# Editing an antibody Fv against LMHCC_1569

The target was the UPF0223 protein LMHCC_1569 from Listeria monocytogenes serotype 4a.

Target sequence: MEYSYPLNPDWTTEEMTIVVQFLEAIERAYEKGIDTQELKDKYRAFKHVVPAKGEEKRIGIDFEKASGYSAYKVMQLVKNATTSKIKMQP

Starting Fv, with heavy chain (HC) and light chain (LC) each numbered sequentially: VH: QVQLVQSGAEVKKPGASVKVSCKGSGYINKHISIHWVRQAPGQRLEWIGEIPLSDGETKYNQKFKGRVTLTVDISASTAYMELSSLRSEDTAVYYCARSHSKSTFLRRLTIWGQGTLVTVSS VL: DVVMTQSPLSLPVTPGEPASISCRSSQSLRLSFGLNALNWYLQKPGQSPQLLIYGAFIRKSGVPDRFSGSGSGTDFTLKISRVEAEDVGVYYCMQSLQSPFTFGQGTKVEIK

This is the structural model for those sequences.
Amino acid sequence: MEYSYPLNPDWTTEEMTIVVQFLEAIERAYEKGIDTQELKDKYRAFKHVVPAKGEEKRIGIDFEKASGYSAYKVMQLVKNATTSKIKMQP
Amino acid sequence: QVQLVQSGAEVKKPGASVKVSCKGSGYINKHISIHWVRQAPGQRLEWIGEIPLSDGETKYNQKFKGRVTLTVDISASTAYMELSSLRSEDTAVYYCARSHSKSTFLRRLTIWGQGTLVTVSS
Amino acid sequence: DVVMTQSPLSLPVTPGEPASISCRSSQSLRLSFGLNALNWYLQKPGQSPQLLIYGAFIRKSGVPDRFSGSGSGTDFTLKISRVEAEDVGVYYCMQSLQSPFTFGQGTKVEIK
Repeated sequence: MEYSYPLNPDWTTEEMTIVVQFLEAIERAYEKGIDTQELKDKYRAFKHVVPAKGEEKRIGIDFEKASGYSAYKVMQLVKNATTSKIKMQP
Repeated sequence: QVQLVQSGAEVKKPGASVKVSCKGSGYINKHISIHWVRQAPGQRLEWIGEIPLSDGETKYNQKFKGRVTLTVDISASTAYMELSSLRSEDTAVYYCARSHSKSTFLRRLTIWGQGTLVTVSS
Repeated sequence: DVVMTQSPLSLPVTPGEPASISCRSSQSLRLSFGLNALNWYLQKPGQSPQLLIYGAFIRKSGVPDRFSGSGSGTDFTLKISRVEAEDVGVYYCMQSLQSPFTFGQGTKVEIK
């Protein structure tokens, strides 16, 4: 079996979906841009599943190793956002 | 913006070869694989192979063994599929498609090229 | 090779009614953590395929919530709770567990 995403085996199907959809939103921020409010909403849902900051950081690091996309940098841009759309620079 | 733009339609005779290009635009990184999928008229989609842009194994559908070669020119952001010893049953629309990383969970074809019609006729 | 079998192959539907498409694999598609290597694609007339669902149940962003996926192991289902005119086309399941990736025969959904 190939290496998979750093997912928690204790998550329900619903929780798994929430985490993966947040990571998909990070991909969209790099690829074609994403609505700022949509990204905030997905992050909020993600934080309900992953409230611990250490686990969030670990997931973000492992996702970046697999995909090349940084959840941390995307969320930093959201924090300072003055626009309705988040688009990461290459 | 990530897009995949394929080369134009081709008409070939049996026994010839064809090389279809697939140029990526926008952000491309080393955690990407390009897949090739074809669809003969009225038939199901058929996977041809996958070439990762990073270190990793190019994978081929054994059905095309020895006739297909996948390559990539990273500096040009372009993937190529070459199919040799063409037969009439190779007439199909050929698609390129992109997936992230080798994780089977992430293996989904999220961005597809527009397709390239290859017609093989005598 | 993993054989993917869809049913029905043709599915005429009345607008506003539900639709259900079955996909069976010749081998288990189960991955780590209860995930399954199963995708659903829609190919609208004259278009490239587009991803609807991955991981058997995860909707790709932008896909309406009337689409849902379920199943595990060898048996999977795509449901459309209320079919709309824009949903016509051919639906394919695909396994991504092992090379070669393989597609089902397709299910043509059309308005009757």

Every complex here was modeled, and every binding outcome is a prediction rather than a measurement.

## 1. HC L106N

According to the model, HC L106N in CDR-H3 likely diminished binding. The leucine had only grazed target Tyr5, yet the asparagine candidate could not be placed reliably. A hydrophobic residue here may have helped shape the loop. The starting design remained the template.

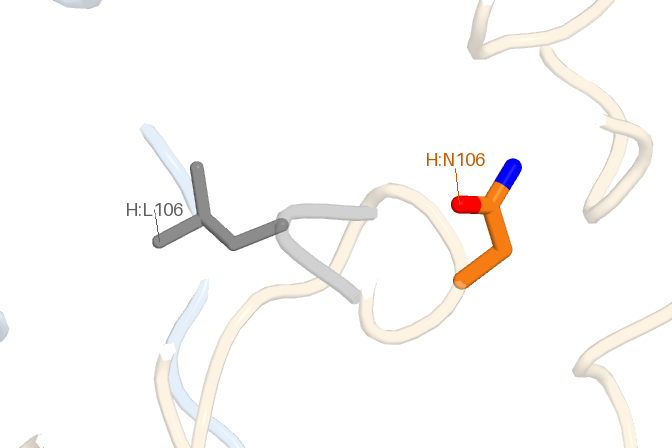
HC L106N, old side chain gray and new orange, with the old binder laid onto the new pose and no target residue (blue elsewhere) near enough to draw. Here and below, any dashes link polar atoms that lie close in one sampled model; only those that persist from model to model count as bonds in the text.

## 2. LC G34N

With LC G34N in CDR-L1, the candidate was predicted to bind more strongly than the template, and replaced it. Neither residue made a persistent target contact, so contacts did not explain the gain. Losing a flexible glycine may have steadied the loop.

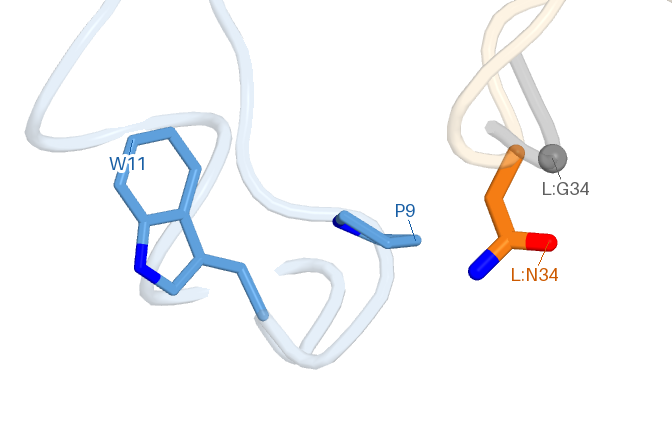
LC G34N with target Pro9 and Trp11.

## 3. HC H31S

Predicted affinity after HC H31S stood far below the template's. This CDR-H1 histidine had rested against target Ala66, Ser67 and Gly68, and with serine no convincing complex emerged. Serine was probably too small to cover that stretch as the ring had.

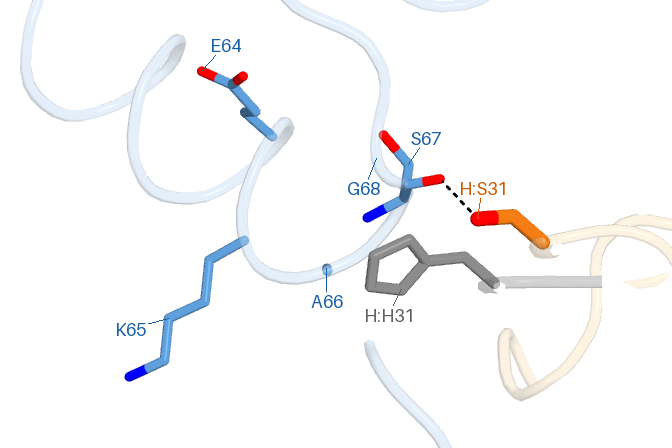
HC H31S beside target Glu64 through Gly68.

## 4. LC F33M/K60N

For LC F33M/K60N, computed binding was lower. In CDR-L1, Phe33 had covered target Leu7, Asn8 and Pro9, whereas methionine only brushed Pro9 and Asp10. In CDR-L2, Asn60 removed a positive charge near target Lys32, ordinarily a relief, but neighboring LC Ser61 lost its hydrogen bonds to target Glu24. New HC contacts, including Thr104 with target Ser4 and Tyr5, apparently did not compensate. Neither edit could be blamed alone.

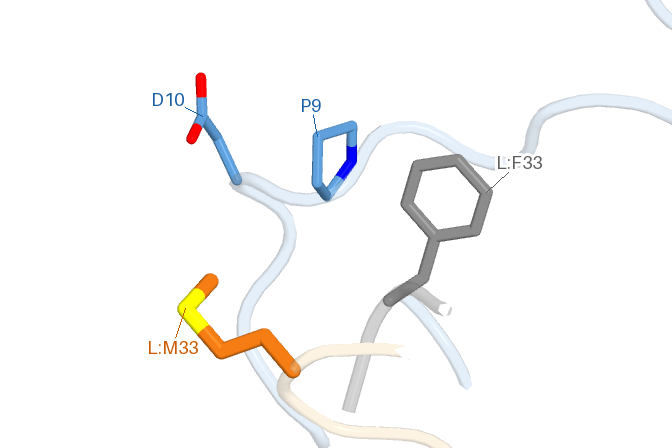
LC F33M with target Pro9 and Asp10, the old binder laid onto the new pose.

## 5. HC K102A

Compared with the template, the candidate carrying HC K102A showed a predicted loss of affinity. This CDR-H3 lysine had scarcely reached target Ala66, and alanine left the binding mode uncertain. So faint a contact explained little, though positive charge may have suited the glutamate-rich site.

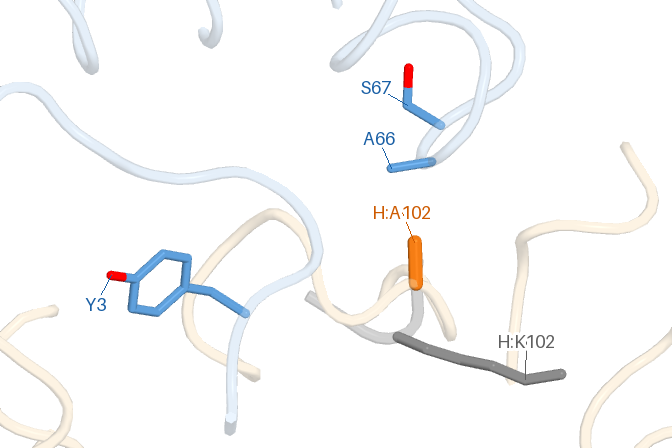
HC K102A with target Tyr3, Ala66 and Ser67.

## 6. HC T104L

HC T104L was modeled as a probable slight improvement and was carried forward. In CDR-H3, threonine had skimmed target Glu2 and Tyr3, while leucine settled against Glu2. The longer side chain plausibly buried a little more surface.

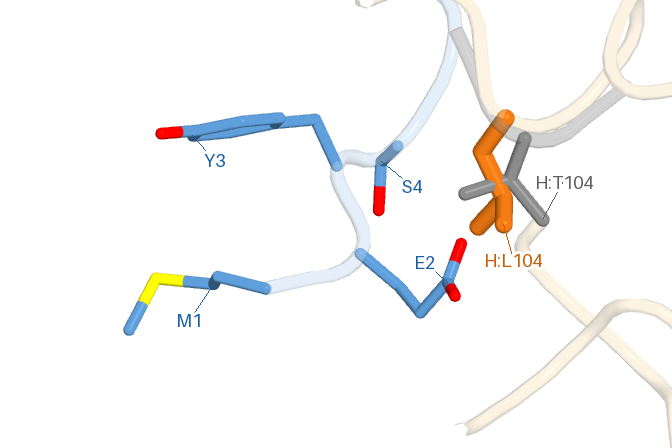
HC T104L beside target Met1 through Ser4.

## 7. HC R98N

By the model's account, HC R98N likely weakened binding severely. At the base of CDR-H3, arginine had formed a salt bridge with target Glu31 and a hydrogen bond to Tyr69. Asparagine had neither its charge nor its reach, and the candidate found no dependable pose, suggesting that an anchor had been lost.

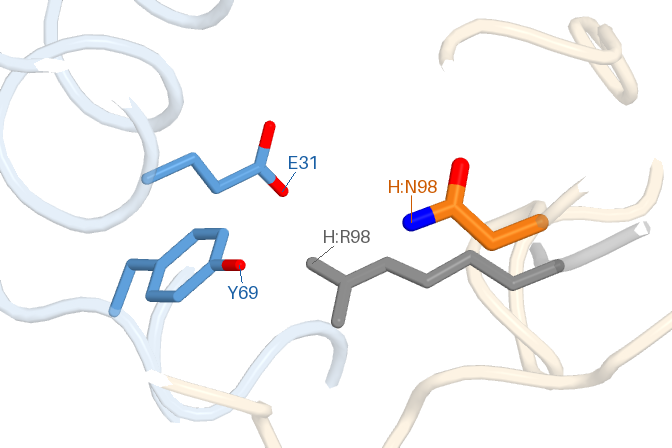
HC R98N with target Glu31 and Tyr69.

## 8. LC Y54K

The LC Y54K candidate was predicted to bind about as strongly as the template, which stayed unchanged. The framework tyrosine had lain against target Val20 and Glu24, hydrogen bonding to the latter. Lysine made a salt bridge to Glu24 instead, while LC Ser61 lost a hydrogen bond to it. New polar contacts, including HC Lys59 with target Glu2, seemingly balanced the losses.

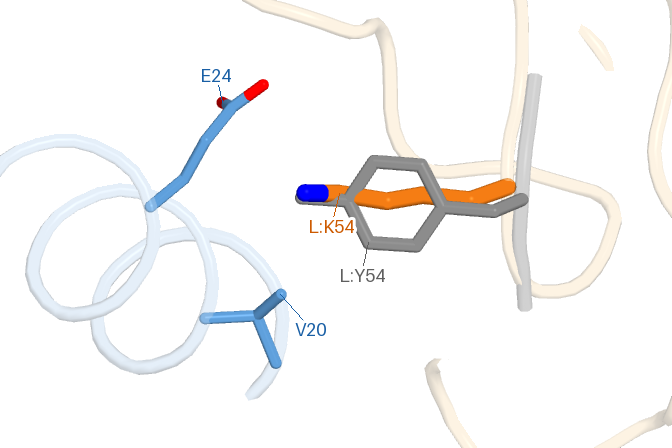
LC Y54K with target Val20 and Glu24.

## 9. LC F33K

Computed affinity after LC F33K stood above the template's, and the edit was kept. Lysine gave up phenylalanine's packing against target Leu7 and Pro9, retaining only a glancing touch on Pro9. The benefit may have come through its CDR-L1 neighbors: LC Leu31 now met target Tyr3, and LC Asn34 contacted target Thr13 and hydrogen bonded to the Trp11 backbone. Some contact with target Glu24 was lost.

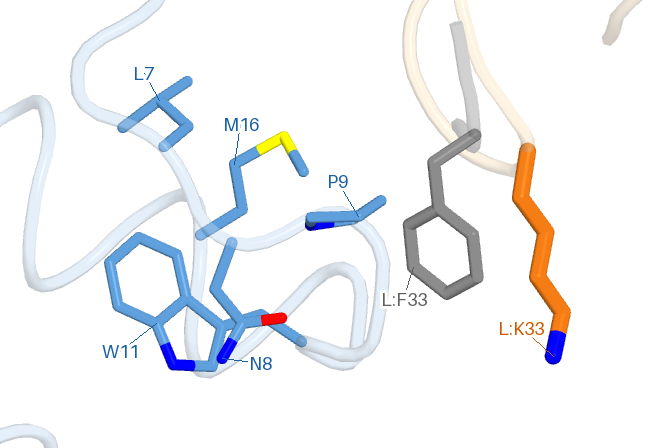
LC F33K with target Leu7, Asn8, Pro9, Trp11 and Met16.

## 10. HC H31E and LC L31D/L35I

For HC H31E with LC L31D/L35I, predicted binding was much lower, and the complex was poorly defined. HC His31 had covered target Ala66 through Gly68 and hydrogen bonded to the Ala66 backbone. LC Leu31 had contacted target Tyr3 and Tyr5, and LC Leu35 target Tyr5 and Met16. Carboxylates probably suited these uncharged patches badly, and isoleucine's branching may have disturbed packing, but the effects could not be separated.

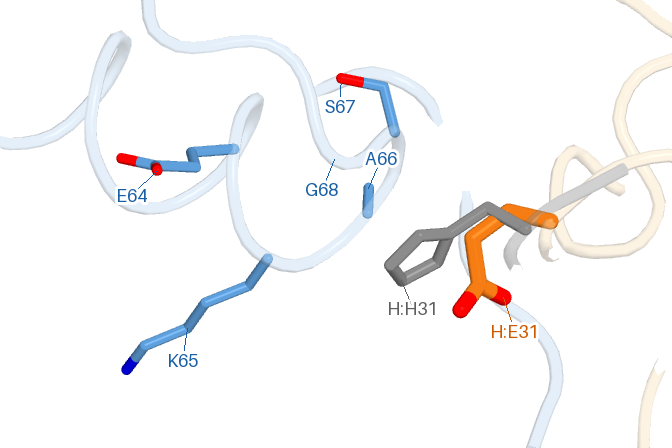
HC H31E beside target Glu64 through Gly68.

## 11. HC S103K and LC S32M

Relative to the template, the candidate carrying HC S103K and LC S32M showed a modeled gain in affinity, and both edits were retained. Neither serine had engaged the target much. In CDR-H3, Lys103 lay against target Tyr3 and made a backbone-to-backbone hydrogen bond with Ser4. In CDR-L1, Met32 found hydrophobic partners in target Leu7 and Pro9. Hydrogen bonds also appeared from HC His100 to target Glu27 and LC Ser61 to target Glu24. Either edit, or both, could have been responsible.

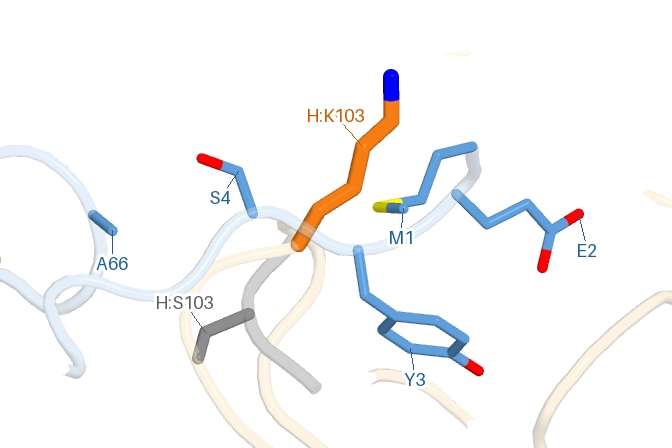
HC S103K with target Met1 through Ser4, and Ala66.

## 12. HC L106F

HC L106F came out of the model as a probable impairment. Leucine by now sat against target Tyr5, whereas phenylalanine met Tyr3. HC His100 lost its hydrogen bond to target Glu27 and gained one to the Ser67 backbone, suggesting that the ring displaced CDR-H3. Taken with the asparagine result, both leucine's shape and its hydrophobicity seemed to matter.

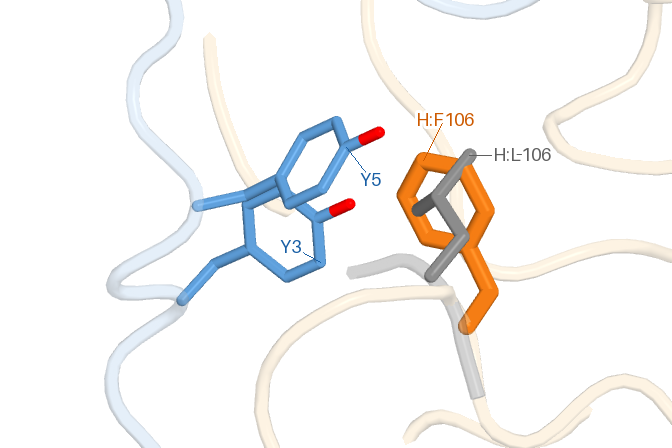
HC L106F with target Tyr3 and Tyr5.

## 13. HC H100F/R107L and LC F101Y

The model indicated that HC H100F/R107L with LC F101Y likely enhanced binding, making this the new template. HC Phe100 gave up histidine's hydrogen bond to target Glu27, but kept the packing against Glu27 and Tyr69 and added Ser67, perhaps through its larger ring. Also in CDR-H3, Leu107 lost arginine's marginal contact with target Tyr3. In CDR-L3, neither residue at 101 engaged the target consistently. Although Phe100 offered the most direct explanation, no candidate isolated it.

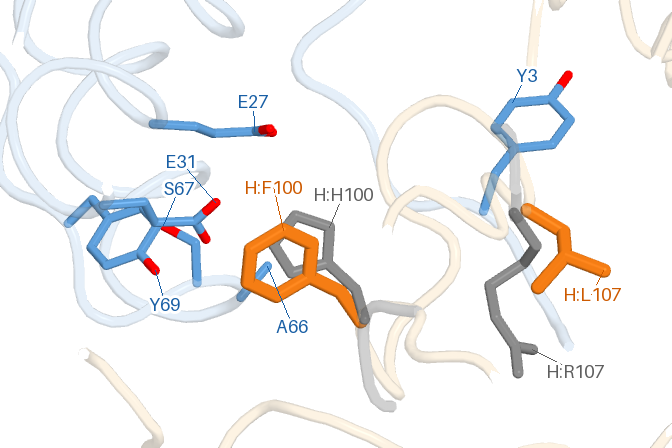
HC H100F/R107L with target Tyr3, Glu27, Glu31, Ala66, Ser67 and Tyr69.

## 14. HC L104Y

With HC L104Y, the candidate was expected to bind about as strongly as the template, so leucine stayed. Leu104 had by this stage moved onto target Pro6, Phe63 and Ala66. Tyrosine kept those partners, added Leu23 and Asp62, and hydrogen bonded to the target backbone at Ile59 and Phe63. The cost of stripping water from its hydroxyl may have offset these additions.

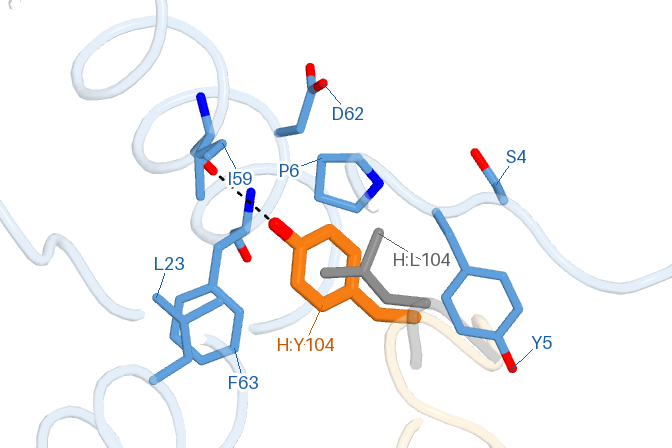
HC L104Y with target residues including Pro6, Leu23, Ile59, Asp62 and Phe63.

## What the target wants from a binder

Candidate 13 was the best overall and was predicted to bind far better than the start. It carried HC H100F/S103K/T104L/R107L and LC S32M/F33K/G34N/F101Y, and its interface was modeled with confidence.

Final sequence: VH: QVQLVQSGAEVKKPGASVKVSCKGSGYINKHISIHWVRQAPGQRLEWIGEIPLSDGETKYNQKFKGRVTLTVDISASTAYMELSSLRSEDTAVYYCARSFSKKLFLLRLTIWGQGTLVTVSS VL: DVVMTQSPLSLPVTPGEPASISCRSSQSLRLMKNLNALNWYLQKPGQSPQLLIYGAFIRKSGVPDRFSGSGSGTDFTLKISRVEAEDVGVYYCMQSLQSPYTFGQGTKVEIK

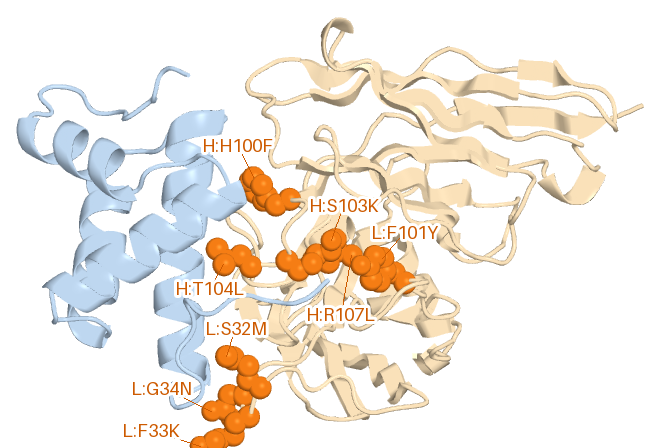
The final complex, target pale blue and binder pale orange, with side chains that differ from the start as orange spheres.

The predictions favored a CDR-H3 combining positive charge with hydrophobic packing. HC Arg98 and Arg108 paired with target Glu31 and Glu27, HC Phe100 lay against target Tyr69, and HC Leu104 and Phe105 covered target Pro6, Leu7, Val20, Leu23 and Phe63. Histidine was preferred at HC 31, against target Ala66 through Gly68, as were lysine at HC 102 and leucine at HC 106.

The favored LC set aliphatic Leu31, Met32 and Leu35 against target Tyr3, Pro9 and Met16, with lysine preferred to phenylalanine at LC 33. Polar groups completed the fit: LC Asn34 bonded to the target Trp11 backbone, and LC Tyr54 and the Ser61 backbone to target Glu24.

The predictions argued against shortening HC Arg98, His31 or Lys102, against asparagine or phenylalanine at HC 106 and, less certainly, against acidic residues at position 31 of either chain. Extra contacts alone did not guarantee stronger predicted binding.